# Reading a nanobody interface on a NifU domain

The surface this nanobody covered was mostly helical, with hydrophobic side chains and an exposed glycine set among acidic and polar residues. It belongs to a NIF system FeS cluster assembly NifU C-terminal domain-containing protein from the Terrabacteria group. Nothing here was made or tested: all structures and binding effects were computed.

Target sequence: MKDKEIEKKINEVLDKIRPYLENDGGSVKFNRYENGVVYVTLVGACAGCPLASSTLEDGIETALVNEIPEVIKVINEN

Starting nanobody: QVKLQESGGGLVQPGESLTLSCAVSVRFMISLTMGWYRQAPGKQREMVASITLLERTEYLDSVKGRFTVSRDNTKNTVKLQMNSLKPEDTAIYYCNALSRRRGRETHYWGQGTQVTVSS

A model of the two together, with the target as the first chain:
């Protein structure tokens, strides 16, 4: 394993950062992992706001890529 | 952009302690690997301590047991507790933030704070 083990690591990282997203009025939902790409949904105040790309890139993607070598990038799904 | 500002350096006697602090100006410090590097005159900059998002730490062998790195993600600060200081620890100490994404590594640096341990 594989994708299940990687998904477990992804959720551990997301759980660690979620309180800091919630301080900004937002959050993140994990959708799936495929071929190095993590698919998420931004939730709350930052979904569709001007800071959404910073939240995705500087908050979520940086955290996942720093901690999980298999992760290449993160994509926000509406 | 990431801005780092060190403080707490100074002149001390061998065996004394210092605490270095780094104020970090960035929206998501939690997502960065934080650390401390040092550079003595005529030597290359070397990693002293690092601490990850999950609070895993690494230390330069010569400082293990004497130095402790910590982070406070709500106050956006990183600290280096330096105990049992030796003249060999004399250097400029730099706070560092590491961001990895999309196939690249980016290091952000402070301006440094001098630590001098008299001989």
């Amino acid at each position: 394993m594989k994708d299940k083990e990687i998904e477990k690591k992804i959720n551990e990282v997301l759980d660690k950062i979620r309180p800091y997203l919630e301080n900004d009025g937002g959050s993140v939902k994990f959708n799936r992992y495929e071929n190095g790409v993590v698919y998420v949904t931004l939730v709350g105040a930052c979904a569709g706001c001007p800071l959404a790309s910073s939240t995705l890139e500087d908050g979520i993607e940086t955290a996942l890529v720093n901690e999980i070598p298999e992760v290449i990038k993160v994509i926000n799904e509406n | 952009q990431v801005k780092l500002q060190e403080s707490g350096g100074g002149l001390v006697q061998p065996g004394e302690s210092l605490t270095l602090s780094c104020a970090v100006s960035v929206r998501f410090m939690i997502s960065l690997t934080m650390g401390w590097y040092r550079q003595a005159p005529g030597k290359q900059r070397e990693m002293v301590a690092s601490i990850t998002l999950l609070e895993r730490t690494e230390y330069l062998d010569s400082v293990k047991g004497r130095f402790t790195v910590s982070r406070d993600n709500t106050k956006n600060t990183v600290k280096l507790q330096m105990n049992s200081l030796k003249p060999e620890d004399t250097a400029i100490y730099y706070c560092n933030a590491l961001s990895r994404r999309r196939g690249r590594e980016t290091h952000y640096w402070g301006q440094g704070t001098q630590v001098t341990v008299s001989s």

Numbering is sequential along each chain and follows no antibody scheme. Every substitution was in the binder, and each mutant was compared with the current lead, the best design up to that point.

## 1. S31→E

The CDR1 substitution S31→E was predicted to be very harmful. Serine had fitted against target G59, T62 and A63, hydrogen bonding to the G59 backbone. Glutamate lost that bond and the A63 contact, while binder R27 let go of target L51, S54 and T55. A longer, negative side chain probably suited this close approach to an acidic helix poorly. The starting design remained the lead.

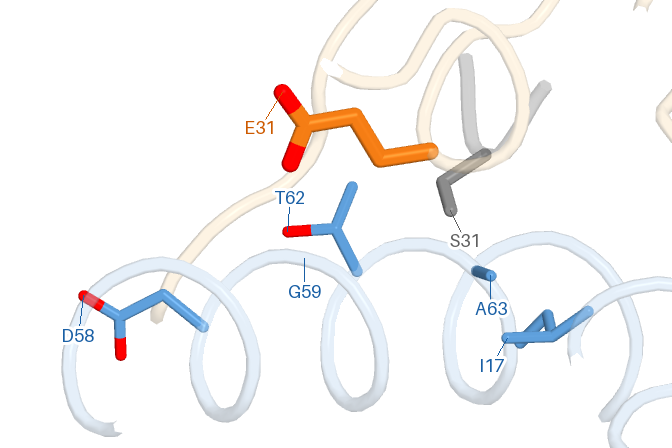
S31→E near target G59, T62 and A63, with the old side chain gray, the new one orange and target residues blue. Each close-up shows one of several predicted models, with close polar atoms joined by dashes; the text counts only contacts that most of the models share.

## 2. F28→L + S31→M

With F28→L + S31→M, both in CDR1, the mutant was predicted to bind worse and was dropped. Phenylalanine had lain against target L21, T55, D58 and G59, whereas leucine only grazed the surface. Methionine reached the hydrophobic target residues I17, L21 and I60 but gave up serine's hydrogen bond. Binder R27 again lost L51, S54 and T55. The new packing apparently fell short of replacing these contacts, though neither substitution could be blamed separately.

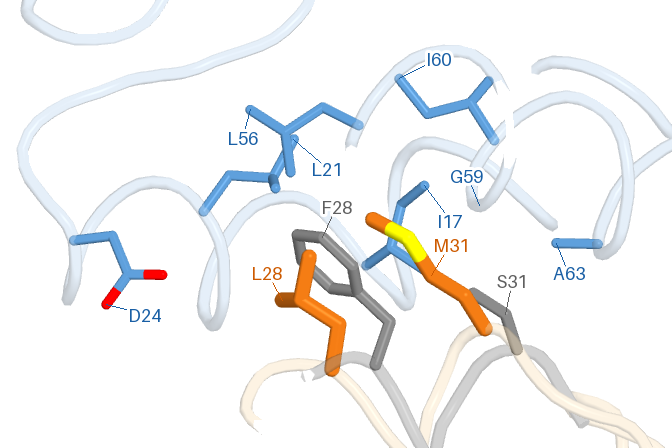
F28→L + S31→M beside target I17, L21, D24, L56, G59 and I60.

## 3. L54→M

L54→M in CDR2 was computed to be favorable. Leucine had packed against target E67, and methionine kept that contact while adding K16. Its longer, flexible side chain could plausibly lie along the hydrocarbon portions of both charged residues. This mutant became the current lead.

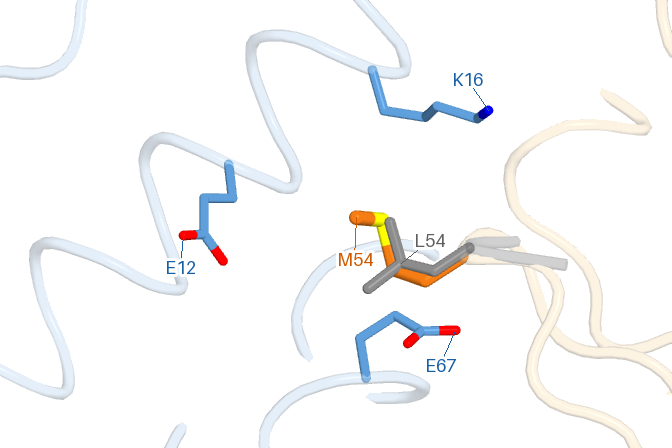
L54→M with target E12, K16 and E67.

## 4. F28→L

For F28→L alone, the predicted effect was strongly negative. Leucine exchanged the ring's contacts with target L21, T55, D58 and G59 for packing on target L56. Its CDR1 neighbor R27 lost its hold on target L51, S54 and T55, despite new hydrogen bonds elsewhere. Glycine leaves room for a flat ring to settle against a helix, and a smaller, branched side chain probably filled that space less well. F28 stayed.

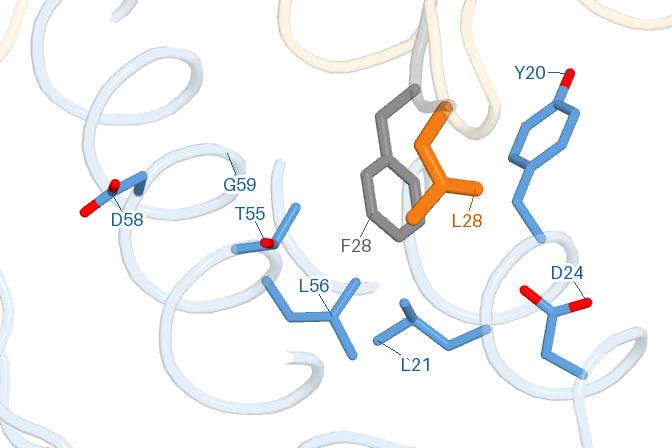
F28→L among target L21, T55, L56, D58 and G59.

## 5. T52→S + R100→Y

Combining T52→S in CDR2 with R100→Y in CDR3 was predicted to be helpful. Position 52 made only marginal contact with target E67, before and after. At position 100, arginine had packed on target N66 and bonded to it through the backbone. Tyrosine instead spread across E61, T62 and V65, with a backbone hydrogen bond to T62.

Binder S99 also gained a hydrogen bond to target T62, while binder R102 lost its salt bridge to E61. An aromatic ring covering the helix was a plausible source of the gain, but the two substitutions were not separated. Both entered the current lead.

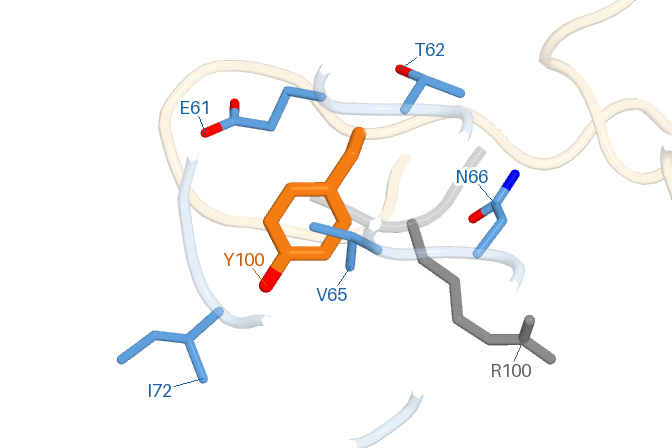
R100→Y with target E61, T62, V65, N66 and I72.

## 6. F28→L + M54→L

The mutant carrying F28→L + M54→L was expected to be a much weaker binder. It removed both the CDR1 ring over target L21 and G59 and the CDR2 methionine that reached K16. No reliable binding arrangement emerged, so the new contacts could not be interpreted. Each substitution had already looked unfavorable from the single changes at these positions, and neither was kept.

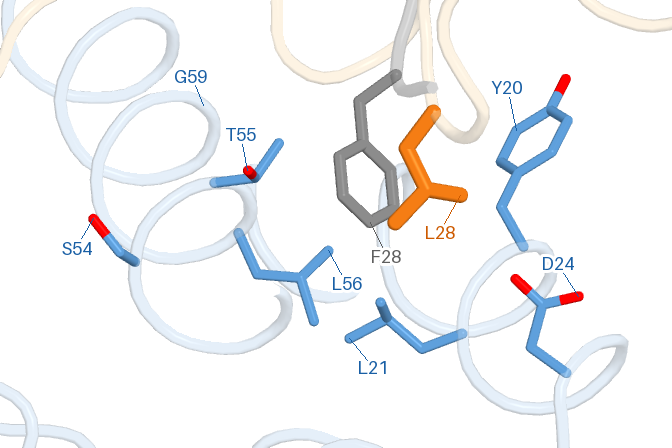
F28→L near target Y20, L21, D24, T55 and G59.

## 7. I30→M + L98→Q

I30→M + L98→Q was computed to be highly unfavorable. In CDR1, isoleucine had packed against target K16, I17 and Y20, but methionine retained only Y20. In CDR3, glutamine hydrogen bonded to target N66, where leucine had offered packing and a backbone bond. Binder R27 also lost target L51, S54 and T55. Compact, branched isoleucine may have braced CDR1 better, although the pairing left the cause uncertain. The lead was unchanged.

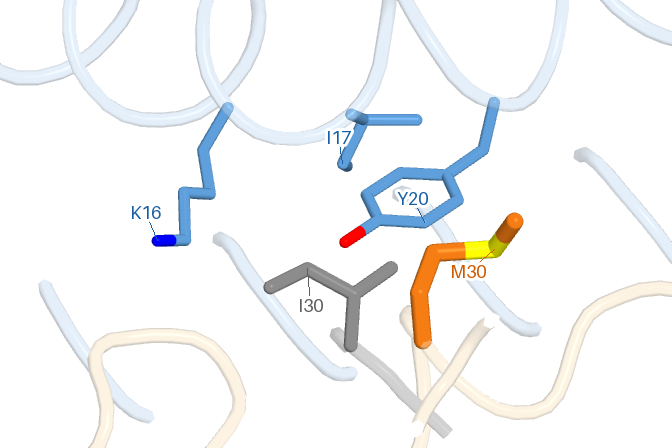
I30→M beside target K16, I17 and Y20.

## 8. F28→L

On the lead containing S52 and Y100, F28→L was predicted to bind far worse. Leucine still touched target L21 and G59 but lost D24, T55 and D58. Binder R27 lost its hydrogen bonds to target S54 and T55. Being hydrophobic was apparently insufficient here without the breadth of the ring, and phenylalanine was retained.

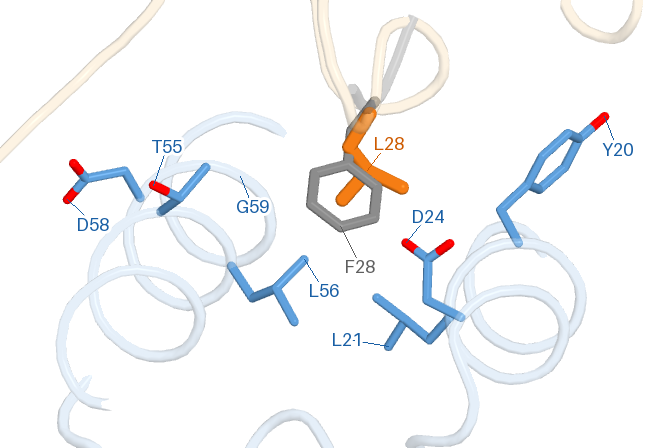
F28→L with target L21, D24, T55, D58 and G59.

## 9. T33→Q + Y100→Q

The predicted effect of T33→Q + Y100→Q was sharply negative. At the end of CDR1, glutamine formed a hydrogen bond to target N66, which threonine had hardly reached. At position 100, glutamine held on to target T62 but lost tyrosine's packing on E61 and V65. The binder also shifted, and its R27 left target L51, S54 and T55. Losing the aromatic surface may have contributed, as may the added length at position 33. Neither substitution went forward.

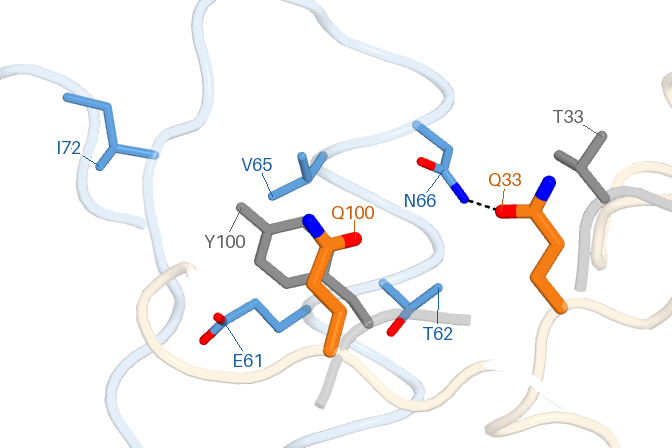
T33→Q + Y100→Q near target E61, T62, V65 and N66.

## 10. L53→T

With L53→T in CDR2, the nanobody was expected to be a stronger binder. Leucine had packed against target V13, K16, A63 and E67, whereas threonine made only light contact. Next door, binder M54 gained target E12 and V13, although binder S31 lost its backbone bond to N66. The smaller residue may have let methionine settle more fully onto the helix, so the benefit seemed to arise through a neighbor. This mutant became the current lead.

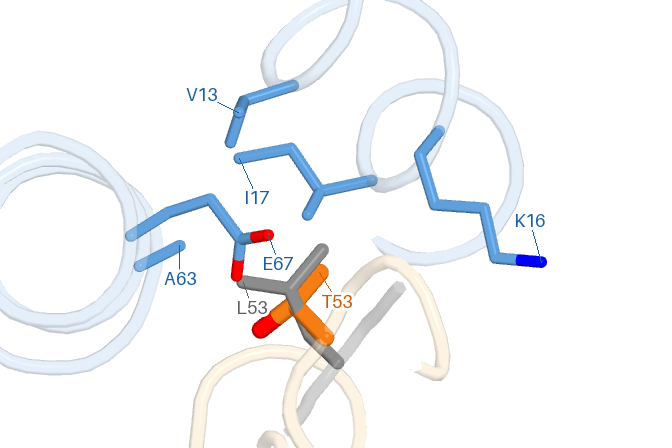
L53→T among target V13, K16, I17, A63 and E67.

## 11. F28→L

F28→L, now alongside T53, was predicted to be harmful. Leucine packed on target Y20 and L21, giving up the ring's contacts with D24, D58 and G59. Binder R27 again lost its bonds to target S54 and T55. That recurring loss suggested that phenylalanine helped position the adjacent arginine as well as making contacts of its own. The lead kept F28.

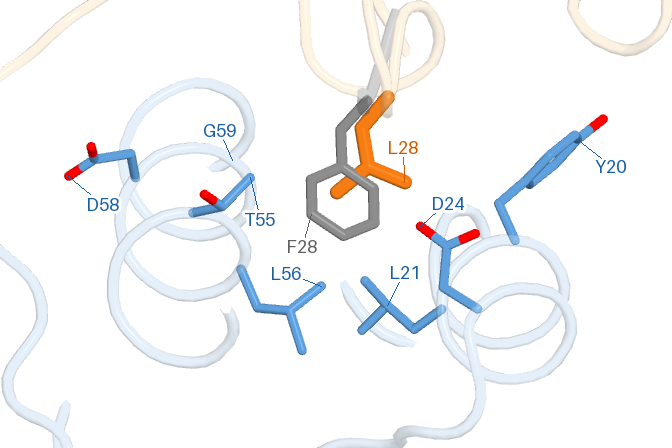
F28→L beside target Y20, L21, D24, D58 and G59.

## 12. R101→N

The CDR3 mutant R101→N was predicted to bind worse. Arginine had formed a salt bridge with target D58, which the short, neutral asparagine scarcely touched. Extra CDR2 contacts with target E67 did not make up the difference. Reach and positive charge probably both mattered on this acidic stretch, and R101 stayed.

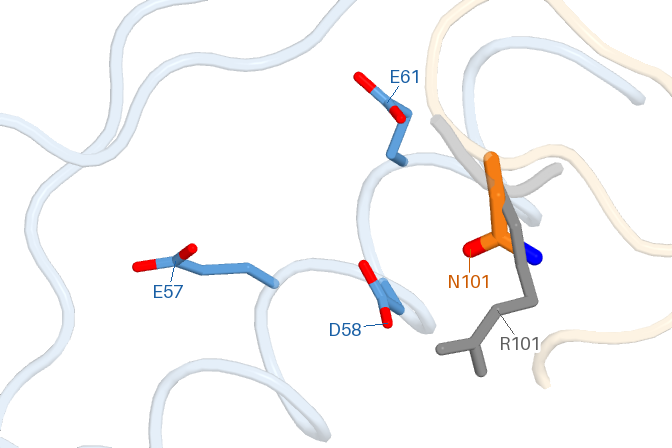
R101→N with target E57, D58 and E61.

## 13. R27→A

R27→A in CDR1 was computed to be strongly unfavorable. Arginine had made a salt bridge to target D24, packed on L51 and hydrogen bonded to S54 and T55. Alanine held no lasting contact. The damage spread, with binder S31 losing its bond to target G59 and binder Y100 its packing on T62. Arginine's long stem and charged, hydrogen-donating tip appeared to anchor this end of the interface. It was retained.

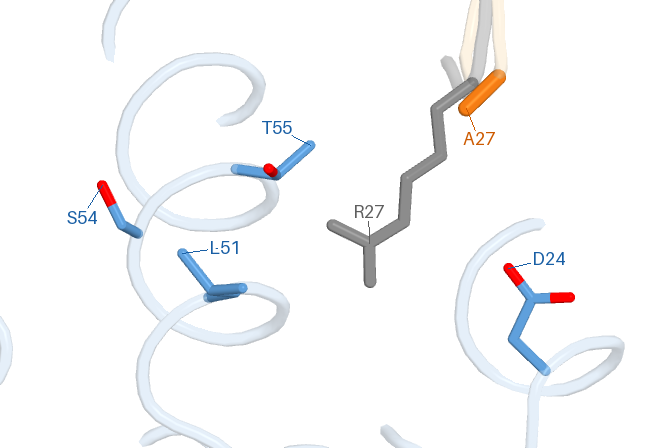
R27→A near target D24, L51, S54 and T55.

## 14. L32→T + S99→L

L32→T + S99→L was predicted to be harmless, with no clear gain. In CDR1, position 32 only brushed target T62 and N66 with either side chain. In CDR3, leucine replaced serine's hydrogen bond to T62 with packing. Threonine offers both a hydroxyl and a methyl group, so that target residue may accept either kind of partner. The lead stayed as it was.

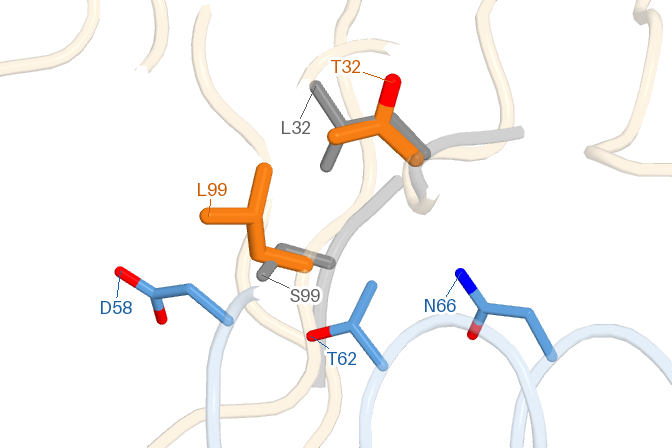
L32→T + S99→L with target D58, T62 and N66.

## 15. R56→N

For R56→N in CDR2, the predicted effect was roughly neutral. The salt bridge to target E67 disappeared, but binder T53 and M54 gained backbone hydrogen bonds to that glutamate. These may have compensated, although they had also appeared with R101→N without rescuing it. Salt bridges evidently differed in their modelled value. The substitution was not adopted.

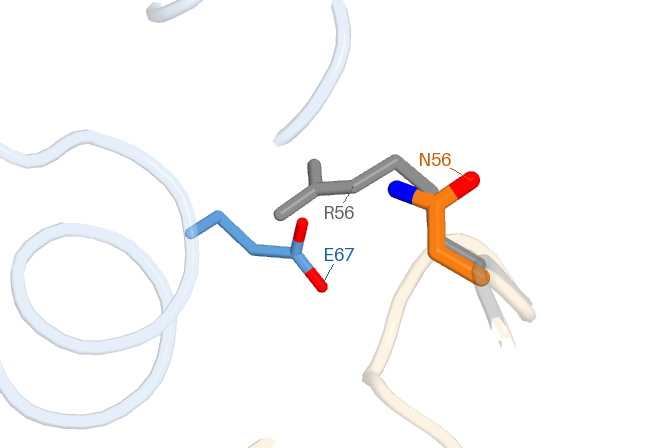
R56→N beside target E67.

## 16. R27→T + T53→Y

R27→T + T53→Y was expected to give a far weaker binder. Threonine lacked the charge and reach that had tied CDR1 to target D24, S54 and T55. Tyrosine added bulk in CDR2, near target K16 and A63, where a smaller residue had been favored. The model found no dependable placement for this mutant, so those explanations remained inferences, and both substitutions were discarded.

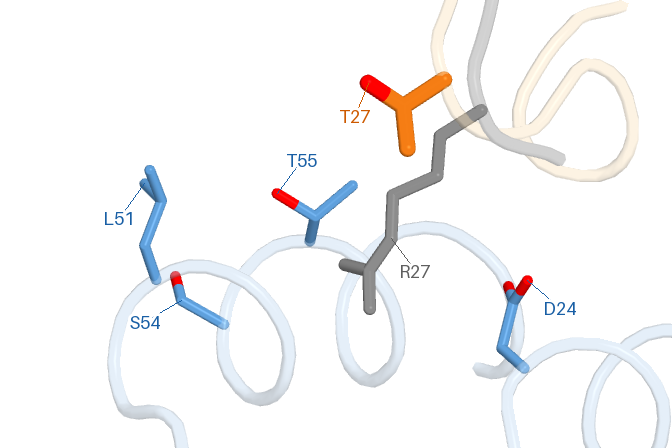
R27→T with target D24, L51, S54 and T55.

## 17. F28→L + Y100→R

Together, F28→L + Y100→R were predicted to be very harmful. Leucine kept only target L21 from the ring's contacts. Arginine engaged target V65 and N66 and kept the backbone bond to T62, but lost tyrosine's packing on E61 and T62 and its hydrogen bond to the I72 backbone. Binder R27 and S31 lost hydrogen bonds too. Since F28→L was unfavorable alone, arginine's share could not be judged. The lead was unchanged.

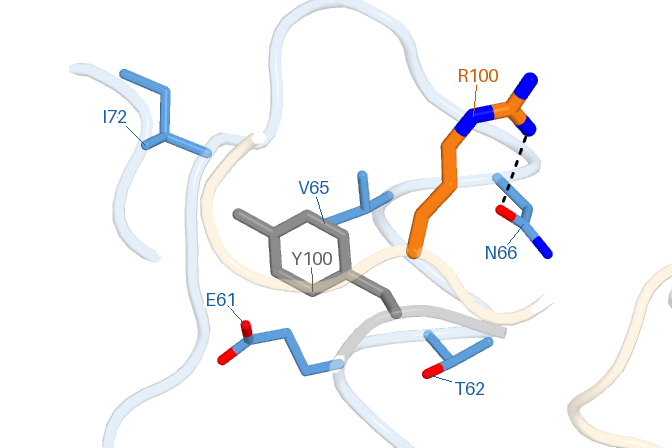
Y100→R among target E61, T62, V65, N66 and I72.

## The final design and what the target favored

The best design was mutant 10, carrying T52→S + L53→T + L54→M + R100→Y. It had a confidently modelled interface and was predicted to bind far better than the starting nanobody.

Final nanobody: QVKLQESGGGLVQPGESLTLSCAVSVRFMISLTMGWYRQAPGKQREMVASISTMERTEYLDSVKGRFTVSRDNTKNTVKLQMNSLKPEDTAIYYCNALSYRRGRETHYWGQGTQVTVSS

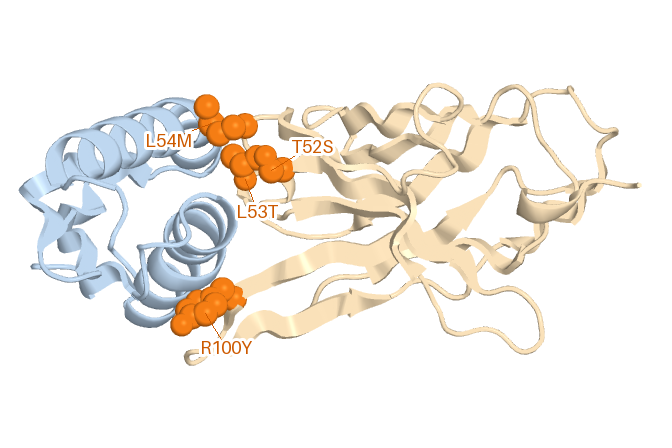
The final complex, with the target pale blue, the binder pale orange and side chains that differ from the start as orange spheres.

In CDR1, the predictions favored long, positive R27 against target D24, S54 and T55, and aromatic F28 over target L21 and G59. They also favored small, polar S31 against the target helix. Branched I30 suited target K16, I17 and Y20, though it was changed only in a pair.

In CDR2, the preference was for a small residue at position 53 beside a flexible methionine at 54, lying across target E12, V13, K16 and E67. In CDR3, it was for positive R101 facing target D58 and, less certainly, aromatic Y100 over target E61, T62 and V65. Binder positions 32, 56 and 99 tolerated the changes tried.

The predictions argued against shrinking binder R27, replacing F28 with leucine, putting a long acidic residue at position 31, or removing the charge and reach of R101. Many unfavorable mutants gained contacts somewhere while loosening R27's hydrogen bonds to target S54 and T55, so the favored designs were those that added packing while keeping this CDR1 anchor seated.